# Nanobody variants against a Nematostella vectensis SCP domain-containing protein

The target is an SCP domain-containing protein from Nematostella vectensis.

Target sequence: MPPLKWDLGLQQAAETWVQHLHATRKLFADPNNKNMGESRYFNTSKSRKYLCVAAVDSWYFQIDKYAKRGYCSRPPYHGDYSIADFVQLMWKNTKDVGIAISGDYVVARFAPRGNIPGQVAANVNCPLLP

Starting nanobody, numbered sequentially along the chain: EVQLVESGGGLVQTGDSLRLSCAASGSSFDLWTLAWFRQAPGKQRELVARVLADGSTNYADFAKVRFTISRDTAKQTVYLQMSSLRPEDTAVYYCAVRYLIEHYWGQGTQVTVSS

Computed backbone of the complex, before any changes:
């Protein structure tokens, strides 16, 4: 997989939303986001030392559910909420990312957005990744 | 850029022990997930063991009792201690790392276990 490139516009979009999540103390999708991939994380650990790594790991390790459902062999039409973050993270056509943190909240924005119905098989392979 | 160099492979006999080493270069080593994979002839590459940044580990079933993964952050090195080796452990062993969504592989080191 080619590496994602940091995008300041995506970071600014993530910053706006993560500040809203922090202020409202609620973890939910941005209802006004029409065109970006979005992943969200709330830290329940006592430490914020590895907050960004913990967020990405929480999205990546949805692969456990994805694999258990047999999707590594037979990709689904669409990733549901419980695997959508993994599907977006691995999305071959996504090129850019921006991540923002406020308090214990993390938001990532991705472009072009992934998890498009009917395109999972073309964009997501189960990785042999640590 | 991250570079990984495995060493310590070789020809050993059934029952022997062997320690594989992987020297890594790059910043943020303490944040990486570090892993060993192996690939036997005609088979798919498979996880042997991994250690996450928080120190937690995962092992494949065949490795749980006989193999130990560890890291030395000061030396930027990850180890695989293998004991009670069997002919079915014969494979090329690969060091691998992941940082966020980026991942890197070593060239591999051959381990051959004779009867």
């Amino acid at each position: 997989m080619p590496p994602l490139k940091w995008d300041l516009g995506l970071q600014q979009a993530a910053e706006t939303w993560v500040q809203h999540l922090h202020a409202t103390r609620k973890l939910f999708a941005d209802p006004n986001n029409k065109n970006m991939g979005e992943s969200r994380y709330f830290n329940t650990s006592k430490s914020r030392k590895y907050l960004c790594v913990a967020a990405v790991d929480s999205w990546y390790f949805q692969i456990d559910k994805y694999a258990k459902r047999g999707y590594c062999s037979r990709p689904p039409y669409h990733g549901d909420y419980s695997i959508a973050d993994f599907v977006q993270l691995m999305w071959k056509n996504t090129k850019d990312v921006g991540i923002a943190i406020s308090g214990d909240y993390v938001v990532a924005r991705f472009a072009p957005r992934g998890n498009i119905p009917g395109q999972v098989a073309a964009n997501v392979n189960c990785p042999l990744l640590p | 850029e991250v570079q990984l160099v495995e060493s310590g492979g070789g020809l050993v006999q059934t029952g022997d022990s062997l320690r594989l080493s992987c020297a890594a270069s790059g910043s943020s080593f303490d944040l990486w997930t570090l892993a060993w994979f192996r690939q036997a002839p005609g088979k798919q590459r498979e996880l042997v063991a991994r250690v996450l940044a928080d120190g937690s580990t995962n092992y494949a079933d065949f490795a749980k009792v006989r193999f130990t993964i560890s890291r030395d952050t000061a030396k930027q090195t990850v180890y695989l201690q293998m004991s009670s080796l069997r002919p079915e452990d014969t494979a090329v062993y690969y060091c691998a790392v992941r940082y966020l969504i980026e991942h890197y592989w070593g060239q591999g080191t051959q381990v051959t276990v004779s009867s």

Every effect described here rests on computer-predicted structures and a computed assessment of their interfaces, not on measurement.

## Tryptophan in place of Thr33, glutamate in place of Arg98

This variant is expected to be a much weaker binder than the starting nanobody, which remains the incumbent. No reliable complex emerges. In the incumbent, Thr33 of CDR1 touches the target's terminal Pro130, while Arg98 of CDR3 forms a salt bridge with target Asp57, lies against Tyr60 and hydrogen-bonds to the Pro130 backbone. Glutamate probably repels Asp57, and tryptophan may crowd the site.

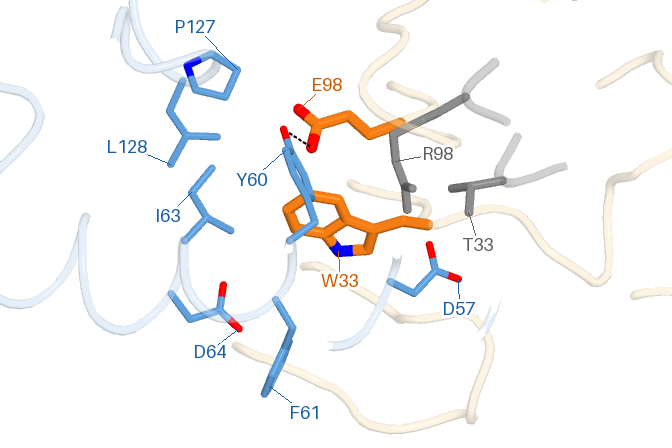
Glutamate in place of Arg98 and tryptophan in place of Thr33 near target Asp57, Tyr60 and Phe61, with old side chains gray, new ones orange and target residues blue. Dashes in these pictures mark polar contacts in a single prediction; the text counts only contacts that most of the models share.

## Glutamate in place of Leu52 and of Tyr99

A weaker binder is expected, and the incumbent stands. Leu52 in CDR2 covers Phe61 on a target helix, and Tyr99 in CDR3 grazes target Val53. With the glutamates, the model cannot place the nanobody with confidence. Charges plausibly suit these nonpolar surfaces poorly, especially near target Asp57.

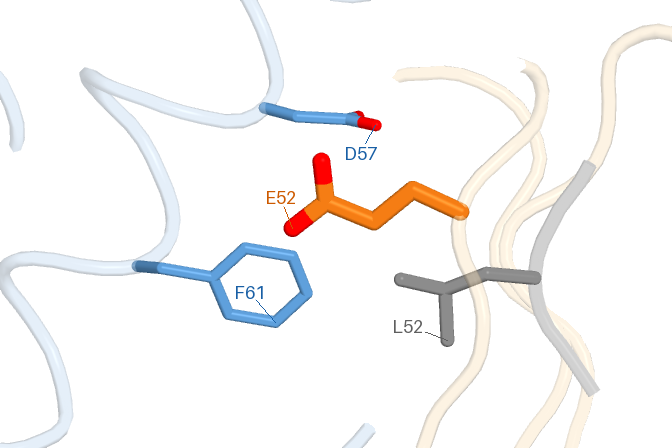
Glutamate in place of Leu52, beside target Asp57 and Phe61.

## Tyrosine in place of Leu31, glutamate in place of Asp54

The variant is expected to be a stronger binder and becomes the incumbent. Leu31 in CDR1 meets only target Tyr50, whereas tyrosine also reaches Lys49 and Val53. In CDR2, Asp54 has no lasting contact, but the longer glutamate rests against target Tyr50. Both changes extend coverage of this target loop, and either could supply the gain.

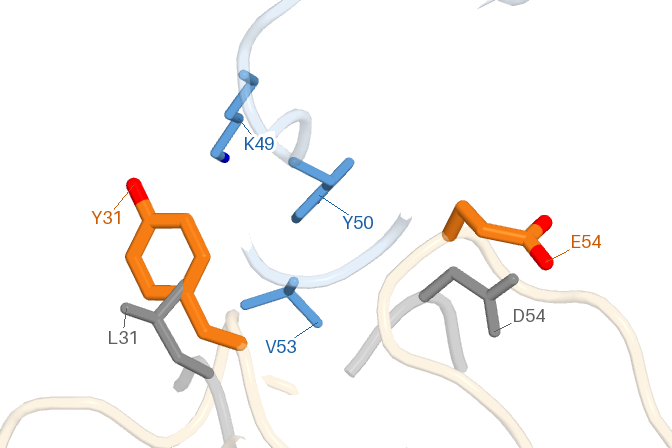
Tyrosine in place of Leu31 and glutamate in place of Asp54, with target Lys49, Tyr50 and Val53.

## Alanine in place of Arg50, phenylalanine in place of Arg98, tyrosine in place of Ile101

These changes are expected to make a much weaker binder and are dropped. Alanine in CDR2 keeps Arg50's contact with target Phe61 but not its salt bridge to Asp64. Phenylalanine meets target Tyr60 and Phe61, giving up Arg98's bonds to Asp57 and Pro130. Tyrosine in CDR3 touches target Leu89, as isoleucine does. The nanobody shifts, and its Asp30 and Tyr31 leave target Lys49. Removing two charge pairs is a likely cost.

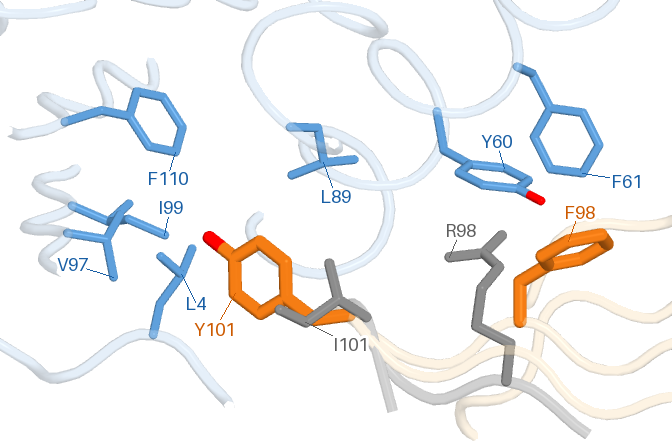
Phenylalanine in place of Arg98 and tyrosine in place of Ile101, among target residues including Tyr60, Phe61 and Leu89.

## Leucine in place of Glu54, methionine in place of Tyr99, leucine in place of Ile101

The result is expected to be a weaker binder, so the incumbent is kept. Leu54 only brushes target Tyr50, and Met99 loses the tyrosine's contact with target Val53. Leu101 retains target Leu89 and adds Leu4, but binder Arg98 loses target Leu129. The lost packing seems to outweigh the addition.

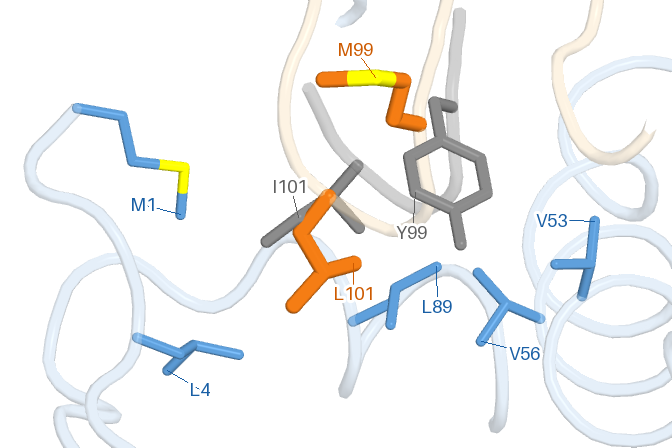
Leucine in place of Ile101 and methionine in place of Tyr99, with target Leu4, Val53 and Leu89.

## Methionine in place of Asp30, leucine in place of Thr33

This CDR1 pair is expected to give a much weaker binder and is discarded. No dependable binding arrangement is found. Methionine cannot reproduce Asp30's salt bridge with target Lys49. Leucine, like tryptophan earlier, is larger than Thr33, which suggests limited room beside target Pro130.

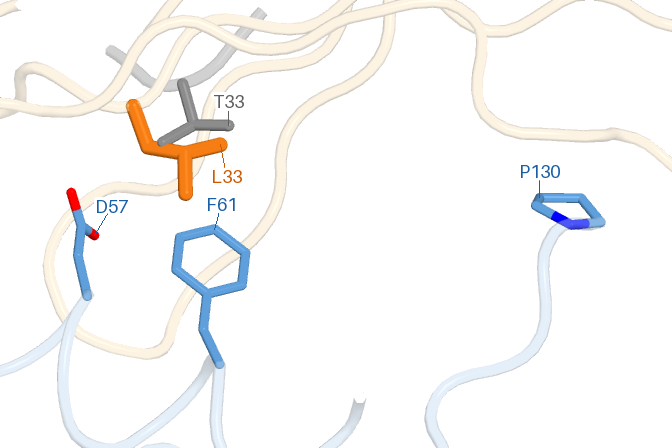
Leucine in place of Thr33, near target Asp57, Phe61 and Pro130.

## Leucine in place of Tyr31, glutamine in place of His103

Relative to the incumbent, which stays, this is expected to be a weaker binder. Restoring Leu31 gives up target Lys49 and Val53, leaving only Tyr50. In CDR3, glutamine exchanges histidine's packing on target Leu129 for a Pro130 contact and a hydrogen bond to the Leu128 backbone. Binder Thr33, Phe37 and Arg98 each lose a contact with that tail. The result fits a benefit from Tyr31 without isolating it.

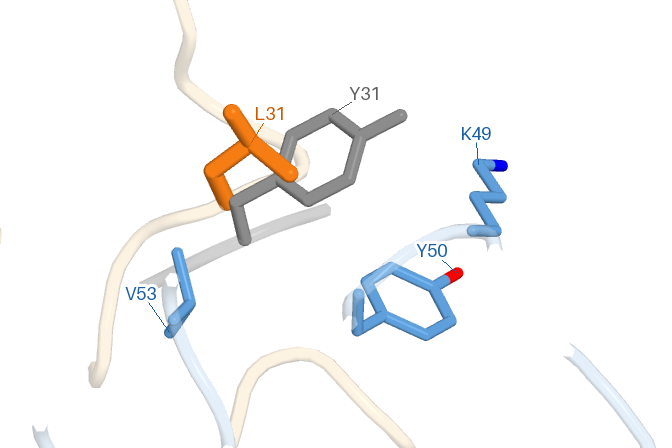
Leucine in place of Tyr31, facing target Lys49, Tyr50 and Val53.

## Phenylalanine in place of Arg50, leucine in place of Val97

A much weaker binder is expected here, and neither change is kept. The complex is too uncertain to assign new contacts. Arg50 touches target Phe61 and pairs with Asp64, a mixed role that a rigid, uncharged ring may fill badly. Val97 in CDR3 scarcely reaches target Pro130, so its contacts explain little.

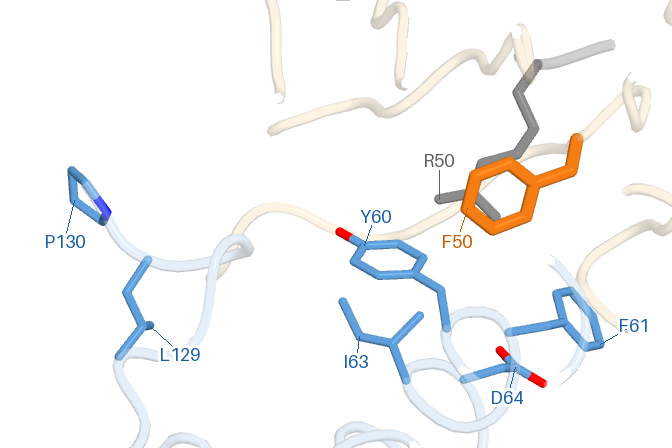
Phenylalanine in place of Arg50, near target Phe61, Asp64 and Pro130.

## Glycine in place of Thr33, lysine in place of Arg98

The variant is expected to bind about as well as the incumbent and does not replace it. Lysine preserves the salt bridge to target Asp57 and the Tyr60 contact, and adds Phe61. Both changed positions lose target Pro130, as do binder Ala35 and Ala96. Set beside the glutamate and phenylalanine variants, this suggests that positive charge at position 98 matters more than arginine's backbone hydrogen bond.

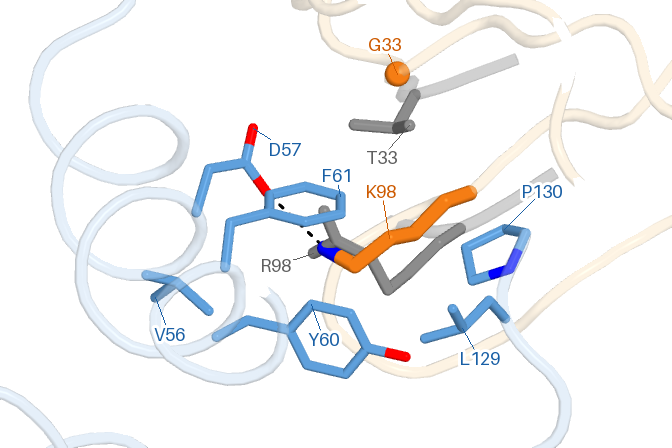
Lysine in place of Arg98 and glycine in place of Thr33, with target Asp57, Tyr60, Phe61 and Pro130.

## Aspartate in place of Glu54, arginine in place of Leu100

Neither a stronger nor a weaker binder is expected, and the incumbent continues. Asp54 still meets target Tyr50. Leu100 in CDR3 lies on target Val53 and Val56, whereas arginine just skims Val56. The nanobody moves, losing contacts with target Lys49, while its Thr33 and His103 gain hydrogen bonds to target Asp57 and Tyr60, respectively. These gains may offset the losses.

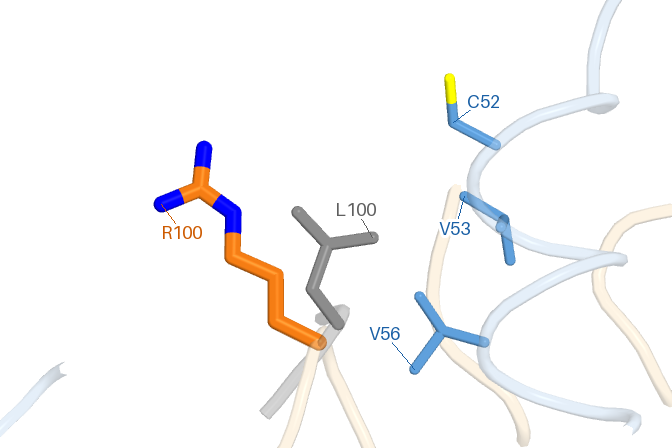
Arginine in place of Leu100, beside target Cys52, Val53 and Val56.

## Tryptophan in place of Leu100, proline in place of His103

Together these CDR3 changes are expected to yield a stronger binder, which becomes the incumbent. Tryptophan keeps target Val56 and trades Val53 for Ile99 on a strand. Proline retains histidine's contact with target Leu129, and binder Ile101 gains target Met90. The large ring may fill this hydrophobic patch better, and proline may stiffen the loop. The gain comes despite losses that include binder Arg50's salt bridge to target Asp64.

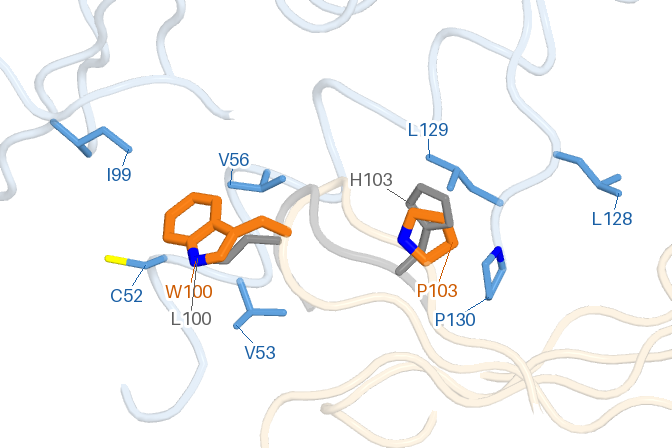
Tryptophan in place of Leu100 and proline in place of His103, with target Val56, Ile99 and Leu129.

## Phenylalanine in place of Tyr31, arginine in place of Ala53

This variant is expected to be a weaker binder and is set aside. Phenylalanine keeps target Lys49 and Tyr50 but loses Val53. In CDR2, arginine retains alanine's contact with target Tyr50 and adds Val53 and a salt bridge to Asp57. However, binder Thr33, Arg50 and Arg98 each lose a contact with the target's tail, which may cost more than the new charge pair returns.

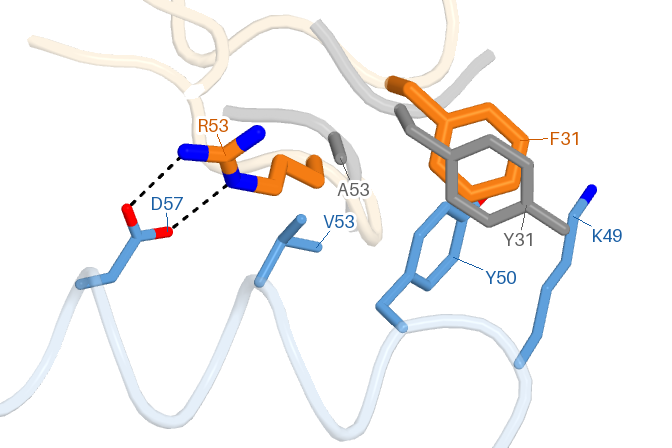
Phenylalanine in place of Tyr31 and arginine in place of Ala53, with target Lys49, Tyr50, Val53 and Asp57.

## Glycine in place of Thr33 and of Ala53

The double glycine variant is expected to be a much weaker binder, leaving the incumbent in place. Position 33 now only grazes target Pro130, position 53 nearly loses target Tyr50, and binder Tyr31 loses target Val53. Gly33 is tolerated alongside Lys98 in an earlier background, so the cause may be Gly53 or the combined flexibility of two glycines.

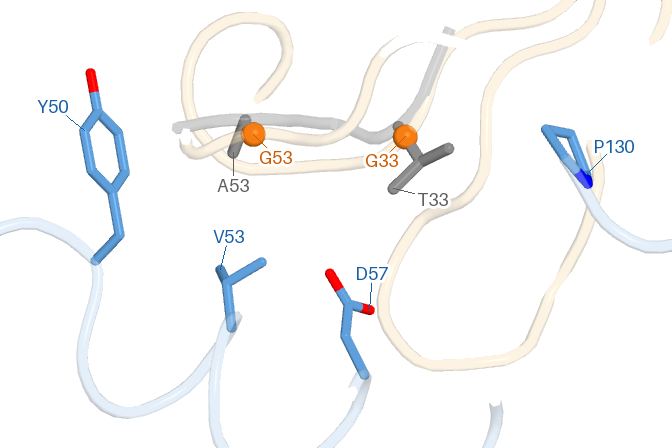
Glycine in place of Thr33 and of Ala53, near target Tyr50, Val53 and Pro130.

## Glycine in place of Asp30, threonine in place of Ile101

Again a much weaker binder is expected, and the incumbent holds. Glycine removes the salt bridge to target Lys49. Threonine keeps target Leu89 and Met90 but loses Met1, and it brings a hydroxyl into a nonpolar patch. Binder Tyr31, Thr33 and Phe37 also shed contacts, so the damage is probably spread across the interface.

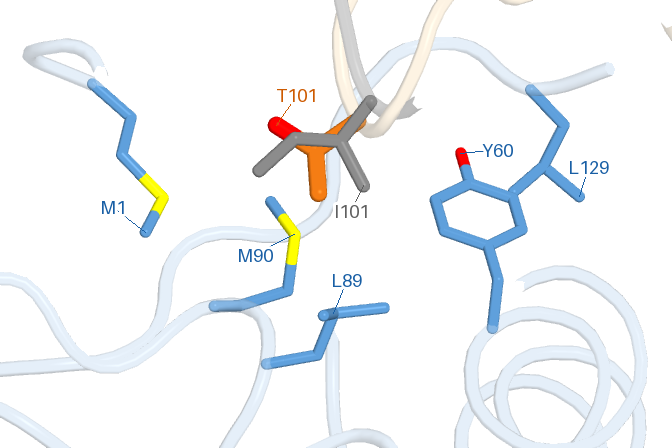
Threonine in place of Ile101, with target Met1, Leu89 and Met90.

## Phenylalanine in place of Arg50, tryptophan in place of Ile101

These changes are expected to produce a much weaker binder and are not retained. As in the earlier Phe50 variant, no credible complex forms. In the incumbent, Arg50 lies against target Phe61 and Pro130, and Ile101 fits among target Met1, Leu89 and Met90. Either ring could disturb that fit.

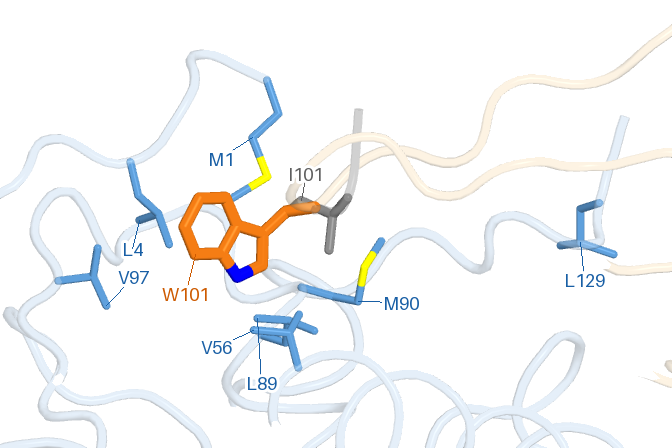
Tryptophan in place of Ile101, among target Met1, Leu4, Leu89 and Met90.

## Asparagine in place of Tyr31, tryptophan in place of Ile101

The expectation is a much weaker binder, so the incumbent is unchanged. The short, polar asparagine reaches only target Tyr50, losing Lys49 and Val53. Tryptophan abandons target Met1, Leu89 and Met90 for Leu4 and Val97, suggesting that it is too bulky for isoleucine's niche.

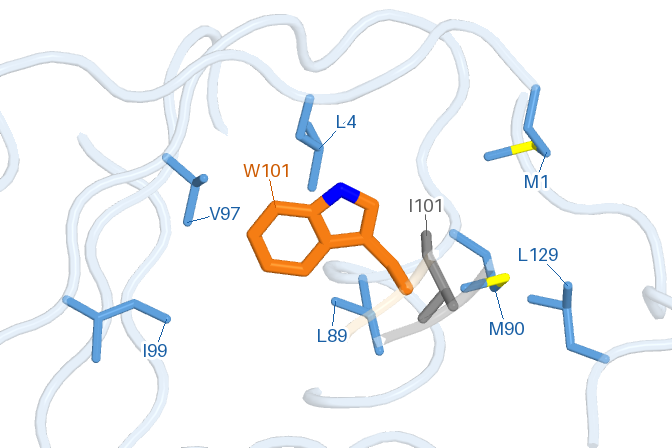
Tryptophan in place of Ile101, with target Leu4, Leu89, Met90 and Val97.

## Glycine in place of Ser28, glutamate in place of Asp30, glycine in place of Ala35

This CDR1 variant is expected to be a stronger binder and becomes the incumbent. Position 28 has no stable target contact before or after, and glutamate preserves the salt bridge to target Lys49. Gly35 touches target Pro130 less than alanine does, while binder Ala96 regains it. The tail may settle more comfortably, but these small differences do not clearly explain the gain.

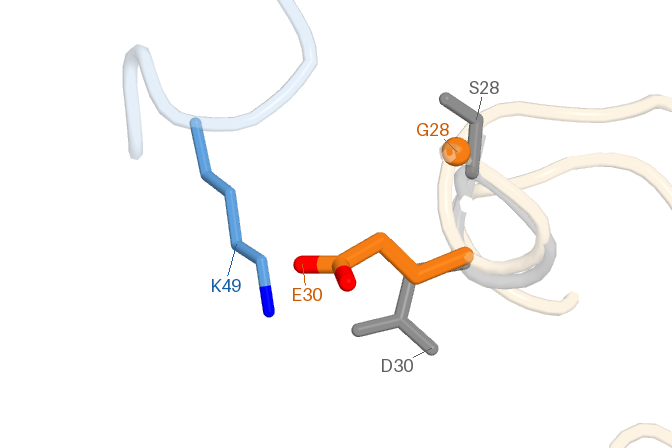
Glutamate in place of Asp30 and glycine in place of Ser28, with target Lys49.

## The resulting design

The best design overall is this last incumbent: EVQLVESGGGLVQTGDSLRLSCAASGSGFEYWTLGWFRQAPGKQRELVARVLAEGSTNYADFAKVRFTISRDTAKQTVYLQMSSLRPEDTAVYYCAVRYWIEPYWGQGTQVTVSS

It carries Gly28, Glu30, Tyr31, Gly35, Glu54, Trp100 and Pro103. It is expected to be a much stronger binder than the starting nanobody, although its modelled interface is only moderately confident.

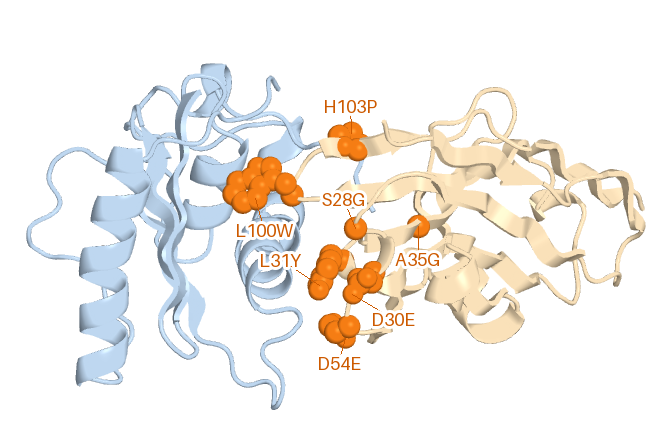
The whole final complex, with the target pale blue, the binder pale orange and side chains that differ from the start as orange spheres.

## What the predictions favor

Because every variant combines changes, preferences at single positions are inferences. The predictions favor a positive side chain at binder position 98, paired with target Asp57 beside Tyr60. Around the target's Lys49, Tyr50 and Val53, they favor an acid at binder position 30, tyrosine at 31, alanine at 53 and an acid at 54.

Hydrophobic packing carries much of the rest. Binder Trp100 and the more compact Ile101 together cover target Leu4, Val56, Leu89, Met90 and Ile99, while binder Leu52 and Arg50 cover target Phe61. The target's tail, Leu128 to Pro130, rests against binder Pro103 and framework residues Phe37, Arg45 and Trp105, with small side chains at binder positions 33, 35 and 96 around Pro130.

On the binder, the predictions argue against enlarging Thr33, replacing Arg50 or Ile101 with aromatic rings, shrinking Tyr31, putting an acid at position 52 and removing the charges at positions 30 and 98. An added salt bridge is not enough for a predicted gain when packing on the target's tail is lost.